# Substitutions in a helical minibinder against Tax1-binding protein 3

The starting design is a 77-residue minibinder that lays its second and third helices against Tax1-binding protein 3, a small PDZ-domain protein.

Target: MSYTPGQPVTAVVQRVEIHKLRQGENLILGFSIGGGIDQDPSQNPFSEDKTDKGIYVTRVSEGGPAEIAGLQIGDKIMQVNGWDMTMVTHDQARKRLTKRSEEVVRLLVTRQSLQKAVQQSMLS

Starting design: SSYTAEEIVEELARRYREILGLSPSQIRRIKEVLAKALENSKYGADIAFQILRSLARERAKQKGVKLPYVRLRRRSQ

Backbone model:
């Protein structure tokens, strides 16, 4: 799906590679999520589309792996290591992110409208 | 914290001046965007703080400079 010159881009996609931090027996990501198909989408403060049931980042820990990798609060998570995250329950998303066998997770994210609006305000 | 989203924007624009370099009109627009979006969130100031800090960190990385440590938790009510 290529972008035609002179047309606005419909989505901004970012790739984020998180190297989990081993802390004892735990692997730490350094971020929290909201959303899921089983959650009330109107509680997402980052999206203009209040029916969007996607998974979004609610908190990024200062100095943690997610922050170092460039993940931002409000990012909508589209994929984790190639697995779809757009039509999953909250718990399914959490389990996909916290698989003990995966020390590295590659996220495909889109910047949400709030974060994008702030970035646009900084460019002009 | 007891800060509003607008107060967070003002303070972080000041603390990150050399990294972000925001003009008064940019600051005003950012305040308007965040105030409207976060008016119903009890965590609005925390969200505003994390958004601006995340953008400042990305820009600091691009410029090859260290992001200053910022903490805003001494305001009493």
């Amino acid at each position: 799906m290529s972008y035609t010159p002179g047309q606005p881009v419909t989505a901004v996609v970012q790739r984020v590679e998180i190297h989990k931090l081993r802390q004892g027996e735990n692997l730490i990501l350094g971020f929290s999520i909201g959303g899921g198909i089983d959650q009330d989408p109107s509680q997402n403060p980052f999206s203009e589309d209040k029916t969007d049931k996607g998974i979004y980042v609610t908190r990024v820990s200062e100095g943690g792996p997610a922050e170092i990798a460039g993940l931002q609060i409000g990012d909508k998570i589209m994929q984790v290591n190639g697995w779809d995250m757009t039509m999953v329950t909250h718990d399914q998303a959490r389990k996909r992110l916290t698989k003990r066998s995966e020390e590295v997770v590659r996220l495909l994210v889109t910047r949400q409208s709030l974060q994008k609006a702030v970035q646009q305000s900084m460019l002009s | 914290s007891s800060y509003t989203a607008e107060e967070i924007v003002e303070e972080l624009a000041r603390r990150y001046r050399e990294i972000l370099g925001l003009s008064p009109s940019q600051i005003r627009r950012i305040k308007e965007v965040l105030a409207k979006a976060l008016e119903n969130s009890k965590y609005g100031a925390d969200i505003a703080f994390q958004i601006l800090r995340s953008l400042a960190r990305e820009r600091a990385k691009q410029k090859g400079v260290k992001l200053p440590y910022v903490r805003l938790r001494r305001r009493s009510q």

The binder's Leu22, Ile30, Leu34, Ala37, Ile51 and Leu55 gather around a hydrophobic stripe on the target's C-terminal helix, formed by Leu114, Val118 and Met122. Binder Ile47 reaches a neighbouring patch, target Pro45, Phe46 and Ile73. Helix 3 also has a polar edge, where the binder's Arg53 and Arg57 pair with target Glu62 and Glu67.

All structures and binding effects here are computed, not measured in a laboratory. Each round starts from the baseline, the best design so far.

## Round 1: Ile30 to Thr, Arg57 to Lys

In binder helix 2, Ile30 touches target Val118 and Ser121; in helix 3, Arg57 forms a salt bridge with target Glu67. With both substitutions, predicted affinity rises, and this becomes the baseline.

Thr30 hydrogen-bonds to target Ser121, and Lys57 keeps the bridge. Binder Val33 gains contact with target Val118, while binder Leu34 leaves target Leu114. A hydroxyl may suit the serine opposite, but neither substitution can be credited alone.

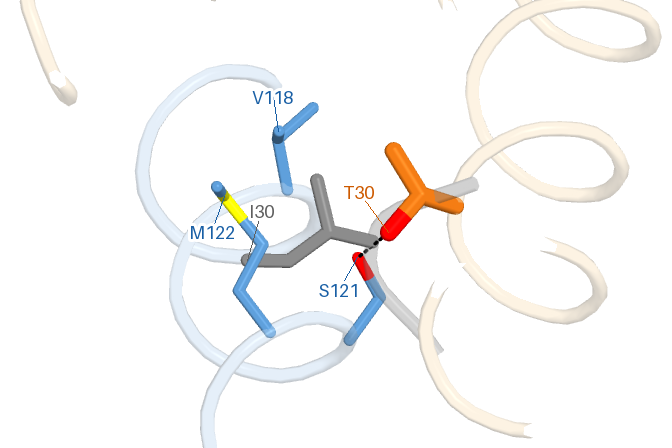
Ile30 to Thr, with the old side chain gray, the new one orange, and target Val118, Ser121 and Met122 blue. Throughout, dashed lines are the polar contacts of just the one model drawn; the text goes by what most predictions agree on, which may be fewer bonds.

## Round 2: Ala37 to Phe

Binder Ala37, in helix 2, rests against target Leu114. With Phe here, the binder is predicted to bind far less tightly, so Ala stays.

The variant has no reliable modelled placement. Probably the ring cannot fit where a methyl group lets the helices approach closely.

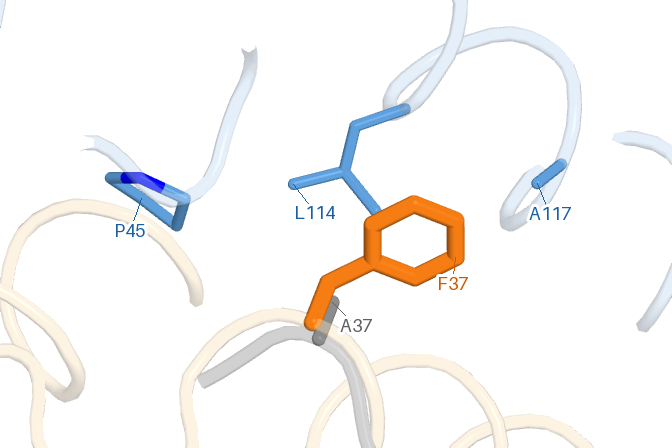
Ala37 to Phe beside target Pro45, Leu114 and Ala117.

## Round 3: Ala5 to Val, Lys57 to Arg

Binder Ala5, in helix 1, has no lasting target contact, while Lys57 pairs with target Glu67. Compared with the baseline, these substitutions are predicted to enhance affinity, and both carry forward.

Val5 stays out of the interface and Arg57 keeps the bridge. Binder Ile51 gains contact with target Phe46, and binder Glu58 hydrogen-bonds to target Gln72. Arginine may engage the carboxylate better, though an indirect effect of Val5 cannot be excluded.

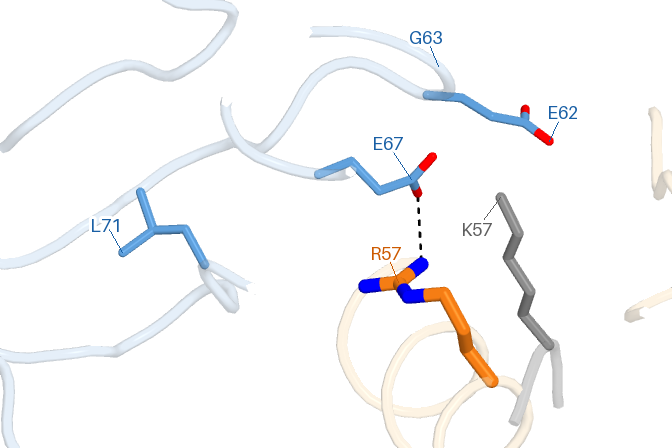
Lys57 to Arg beside target Glu62, Gly63, Glu67 and Leu71.

## Round 4: Gln26 to Lys, Arg57 to Met

Binder Gln26, in helix 2, touches target Met122 and hydrogen-bonds to its backbone; Arg57 bridges to target Glu67. In this variant, predicted recognition of the target is much poorer, and the baseline stands.

No dependable bound arrangement emerges. Methionine cannot form the salt bridge, and lysine may reproduce the backbone bond poorly; either could be responsible.

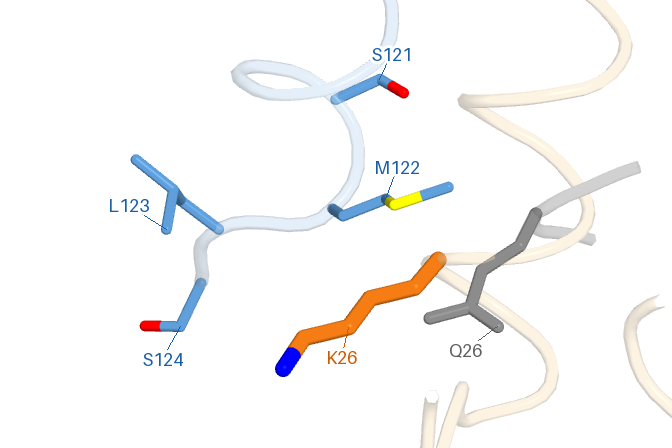
Gln26 to Lys beside target Ser121 through Ser124.

## Round 5: Leu52 to Met, Ser54 to Asn

In binder helix 3, Leu52 only grazes target Val118 and Met122, and Ser54 lies against target Gln72. With both substitutions in place, predicted binding falls, and neither is kept.

Met52 meets target Met122, Asn54 hydrogen-bonds to target Gln115, and contacts appear at target Pro45 and Thr58. However, binder Ile51 loses target Phe46. The longer side chains may shift the helix, though the contacts do not clearly explain the decline.

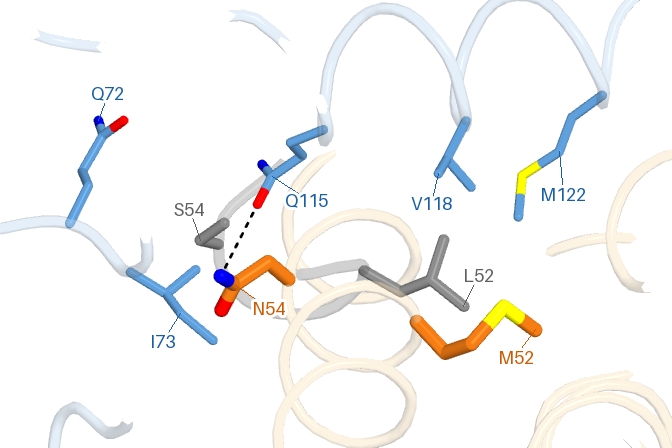
Leu52 to Met and Ser54 to Asn among target Gln72, Gln115, Val118 and Met122.

## Round 6: Val33 to Leu, Arg57 to Glu

Binder Val33, in helix 2, nestles against target Ala117 and Val118, while Arg57 pairs with target Glu67. The double mutant is expected to bind far less avidly than the baseline and is set aside.

Its position on the target is uncertain. Glu57 would face a like charge, and Leu33 may crowd the target helix.

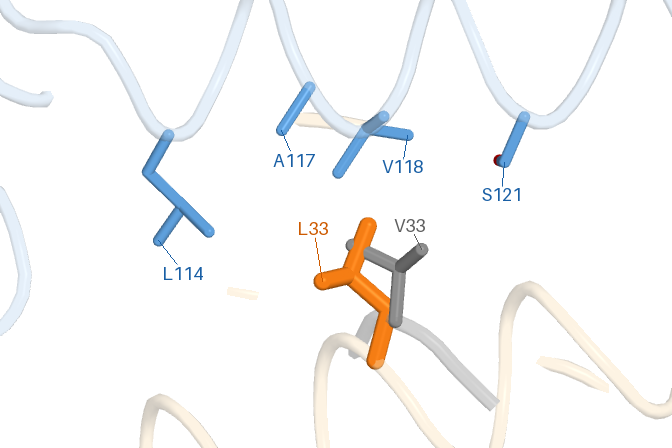
Val33 to Leu beside target Leu114, Ala117, Val118 and Ser121.

## Round 7: Ser41 to Tyr

Ser41, in the loop between binder helices 2 and 3, makes no consistent target contact. With Tyr here, computed affinity rises, and the substitution joins the baseline.

Tyr41 lies along target Gln43, Asn44 and Pro45 and hydrogen-bonds to the backbone of target Ser42 and Asn44. The gain belongs to this residue, probably because its ring and hydroxyl engage a loop largely beyond serine's reach.

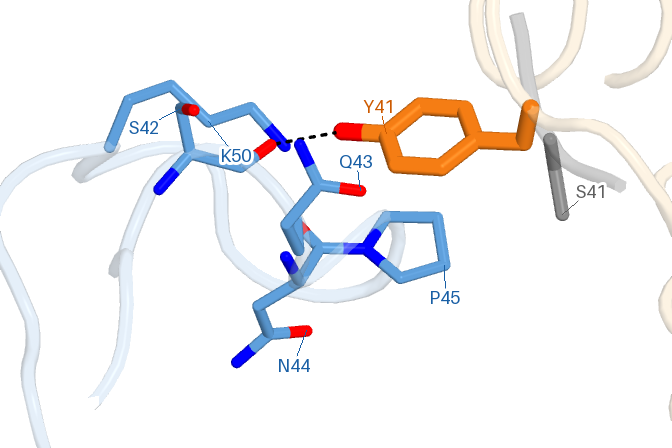
Ser41 to Tyr beside target Ser42 through Pro45 and Lys50.

## Round 8: Tyr43 to Glu

Tyr43, in the same binder loop, has no regular partner on the target. With Glu here, the binder is predicted to bind about as tightly, and the baseline is unchanged.

Glu43 finds no partner either, which likely explains the tolerance. Binder Tyr41 loses its hydrogen bond to target Asn44 at no evident cost.

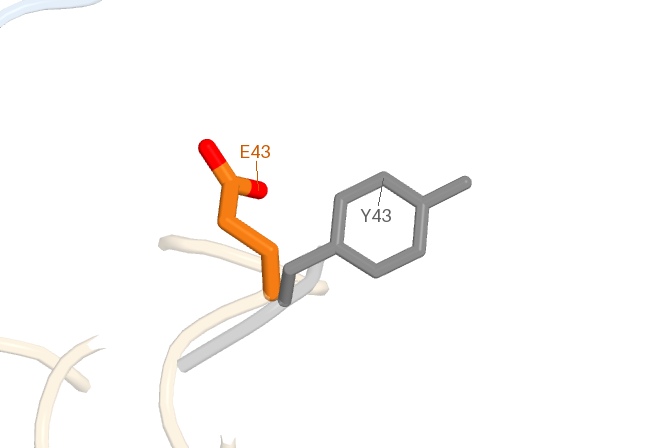
Tyr43 to Glu, with no target residue near enough to draw.

## Round 9: Arg59 to Lys

The binder's Arg59, in helix 3, does not steadily engage the target. Lysine here is predicted to roughly preserve the baseline's affinity, and Arg is retained.

Lys59 is equally unengaged, so exchanging one positive side chain for another presumably matters little.

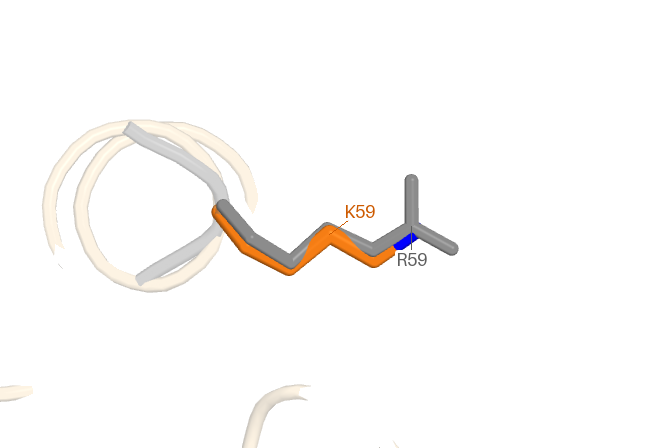
Binder Arg59 to Lys, with no target residue within drawing range.

## Round 10: Gln50 to Thr

Binder Gln50, in helix 3, contacts target Arg59 and Ile73 and hydrogen-bonds to the backbone of target Val60. In the Thr variant, modelled recognition is much poorer, so Gln stays.

The binder can no longer be placed with confidence. Short, branched threonine probably cannot reach the target strand, and it is also less comfortable in a helix.

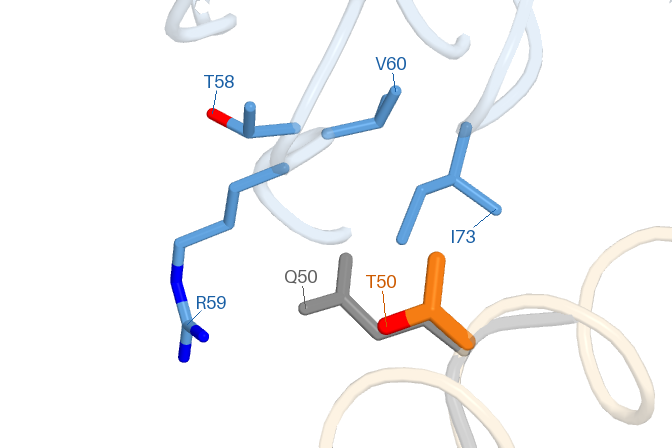
Gln50 to Thr, overlaid on the baseline pose, with target Thr58, Arg59, Val60 and Ile73.

## Round 11: Tyr41 to Thr, Leu55 to Tyr

Binder Tyr41 holds the target loop from Ser42 to Pro45; Leu55, in helix 3, covers target Val118, Gln119 and Met122. With both substitutions in place, predicted binding falls, and the baseline stands.

Thr41 touches only target Pro45. Tyr55 keeps leucine's contacts and adds a hydrogen bond to the backbone of target Gln115, while binder Arg29 loses its bond to target Ser121. The reduced grip on the loop plausibly outweighs any gain, although Tyr55 may carry its own cost.

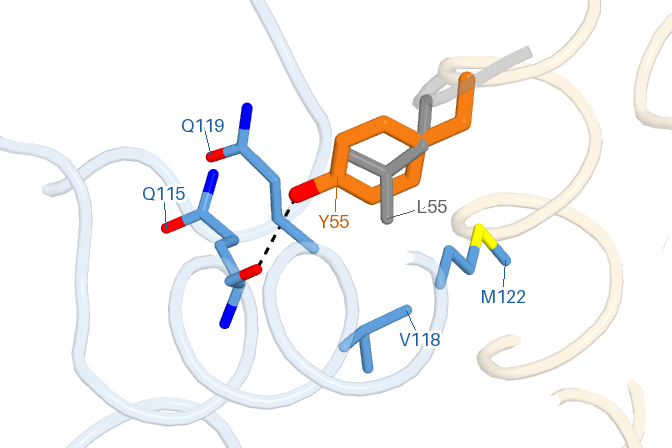
Leu55 to Tyr beside target Gln115, Val118, Gln119 and Met122.

## Round 12: Arg29 to Met, Glu58 to Ala

Binder Arg29, in helix 2, hydrogen-bonds to the backbone of target Ser121 and Leu123; Glu58, in helix 3, bonds to target Gln72. This mutant is expected to bind less avidly than the baseline and is dropped.

Met29 simply rests against target Ser121, and Ala58 has no stable contact. Binder Gln50 also loses target Arg59 and Val60. New links from binder Tyr41 to target Lys50 and binder Arg57 to target Glu62 apparently do not compensate.

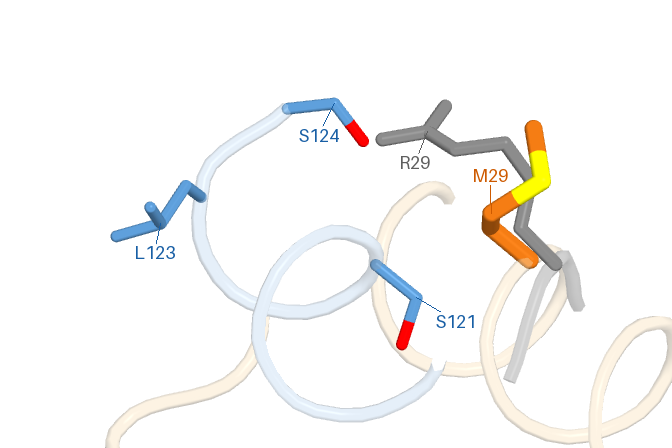
Arg29 to Met beside target Ser121, Leu123 and Ser124.

## Round 13: Val33 to Glu, Arg57 to Phe

Binder Val33 sits against target Ala117 and Val118, and Arg57 pairs with target Glu67. With these substitutions, predicted affinity falls sharply, and neither carries forward.

The complex is too uncertain to inspect. A charge on the hydrophobic stripe and a missing salt bridge are both plausible causes.

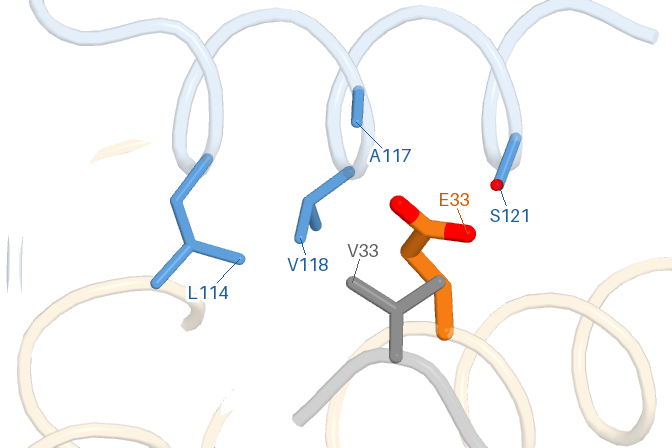
Val33 to Glu beside target Leu114, Ala117, Val118 and Ser121.

## Round 14: Glu58 to Tyr

Binder Glu58 hydrogen-bonds to target Gln72. With Tyr here, the binder is predicted to bind far less tightly, so Glu stays.

Tyr58 makes no persistent target contact. Ala58 also gives up the bond, yet its variant suffers less, so the ring's bulk may add a penalty that the contacts do not reveal.

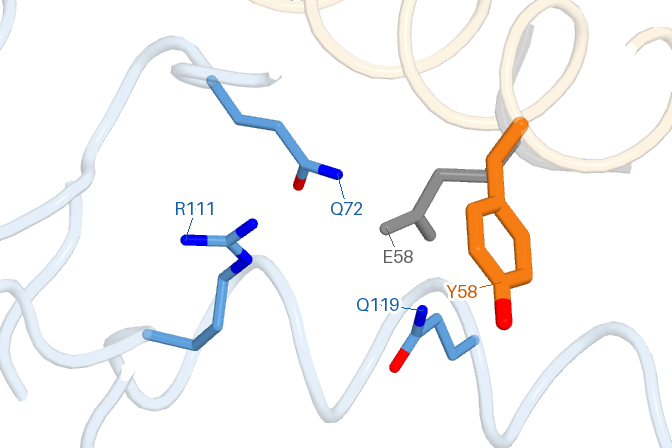
Glu58 to Tyr beside target Gln72, Arg111 and Gln119.

## Round 15: Ile47 to Pro, Tyr69 to Lys

Binder Ile47, early in helix 3, touches target Phe46 and Ile73; Tyr69, in a later loop, leans on target Glu62. These substitutions are predicted to reduce affinity relative to the baseline, which stands.

Pro47 retains only target Phe46, and Lys69 disengages. Binder Asn40 and Lys42 pick up target Gln43, but binder Tyr41 loses its hydrogen bonds. Proline may reshape the preceding loop, though losing Tyr69 could also matter.

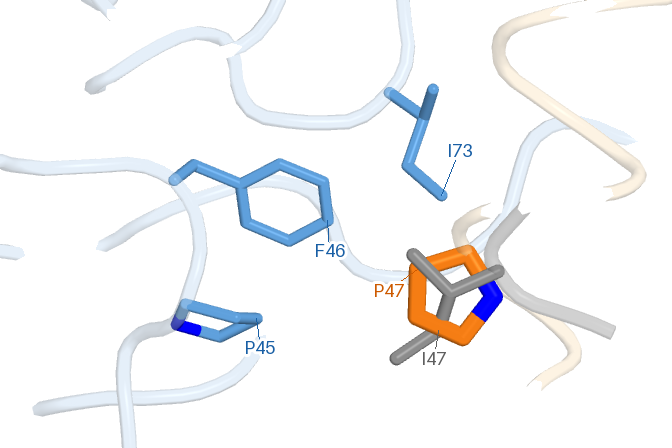
Ile47 to Pro beside target Pro45, Phe46 and Ile73.

## Round 16: Ala37 to Met

Binder Ala37 presents its methyl group to target Leu114. In the Met variant, predicted recognition is much poorer, and Ala is kept.

No convincing docking emerges. Flexible methionine fares like rigid phenylalanine, suggesting that size is the limit here.

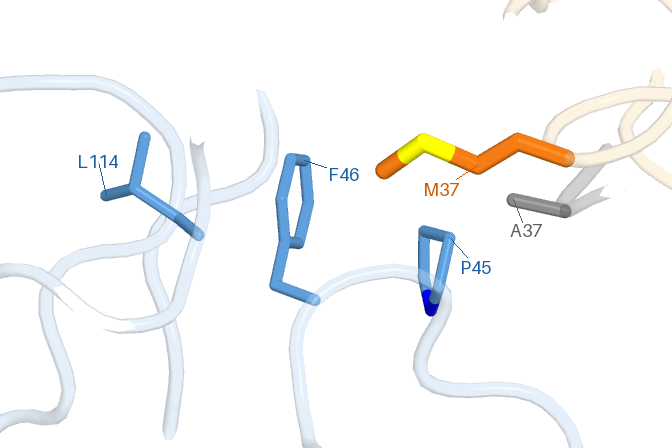
Ala37 to Met beside target Pro45, Phe46 and Leu114.

## Round 17: Tyr41 to Phe, Arg57 to His

Binder Tyr41 lies along the target loop, bonding to its Ser42 and Asn44, while Arg57 bridges to target Glu67. With both substitutions in place, computed binding falls steeply, and neither is adopted.

Phe41 keeps the packing without the hydrogen bonds, and His57 touches target Glu67 without a salt bridge. Polar interactions thus seem important, though the loss cannot be divided between the sites.

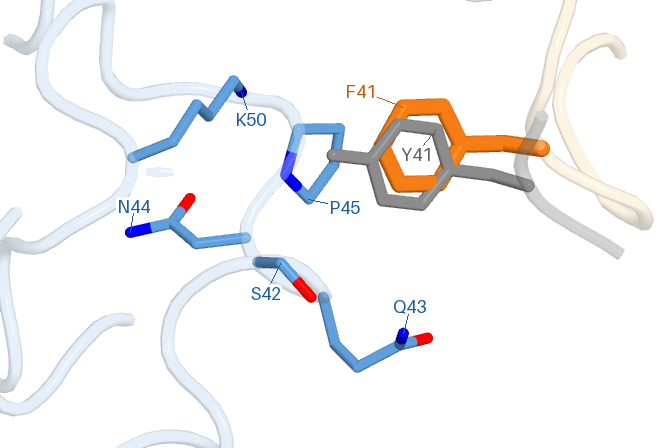
Tyr41 to Phe beside target Ser42 through Pro45 and Lys50.

## Round 18: Gln50 to Met

Binder Gln50 lies against target Arg59 and Ile73 and bonds to the backbone of target Val60. The Met mutant is expected to bind far less avidly than the baseline, so Gln remains.

Its bound position is unresolved. Methionine has similar reach but no amide, suggesting that length alone is insufficient.

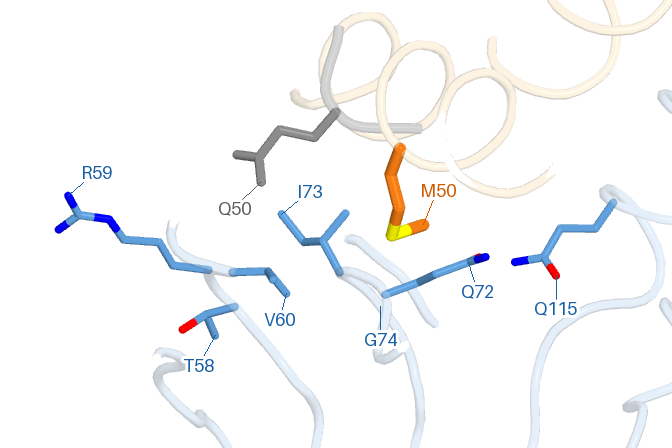
Gln50 to Met among target Arg59, Val60, Gln72 and Ile73.

## The final design

The best design comes from round 7 and is predicted to bind far better than the start. It carries Ala5 to Val, Ile30 to Thr and Ser41 to Tyr, with Arg57 restored.

Final design: SSYTVEEIVEELARRYREILGLSPSQIRRTKEVLAKALENYKYGADIAFQILRSLARERAKQKGVKLPYVRLRRRSQ

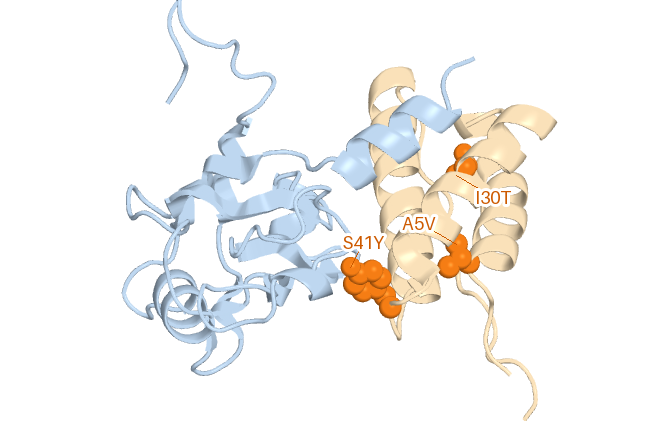
The final complex, with the target pale blue, the binder pale orange and side chains that differ from the start as orange spheres.

## What this target wants from a binder

The predictions favor a close hydrophobic fit around the target's C-terminal helix, supplied by binder Val33, Leu34, Ala37, Ile51 and Leu55, with Ile47 covering the adjacent patch. Along target Ser42 to Pro45, they favor a ring that can also hydrogen-bond, as binder Tyr41 does.

Around that core they favor specific polar partners: an amide at binder position 50 for the backbone of target Val60, glutamate at 58 for target Gln72, and a positive residue, apparently best arginine, at 57 for target Glu67. Binder Gln26, Arg29 and Thr30 supply hydrogen bonds to the target's tail. The evidence is cleanest at binder positions 37, 41, 50 and 58, each changed alone; the rest relies on paired substitutions or contacts.

Binder positions 43 and 59 tolerate the changes tried. The predictions disfavor bulk at 37, tyrosine at 58 and loss of the amide at 50, and, less certainly, a larger or charged residue at 33, proline at 47 and loss of the positive charge at 57.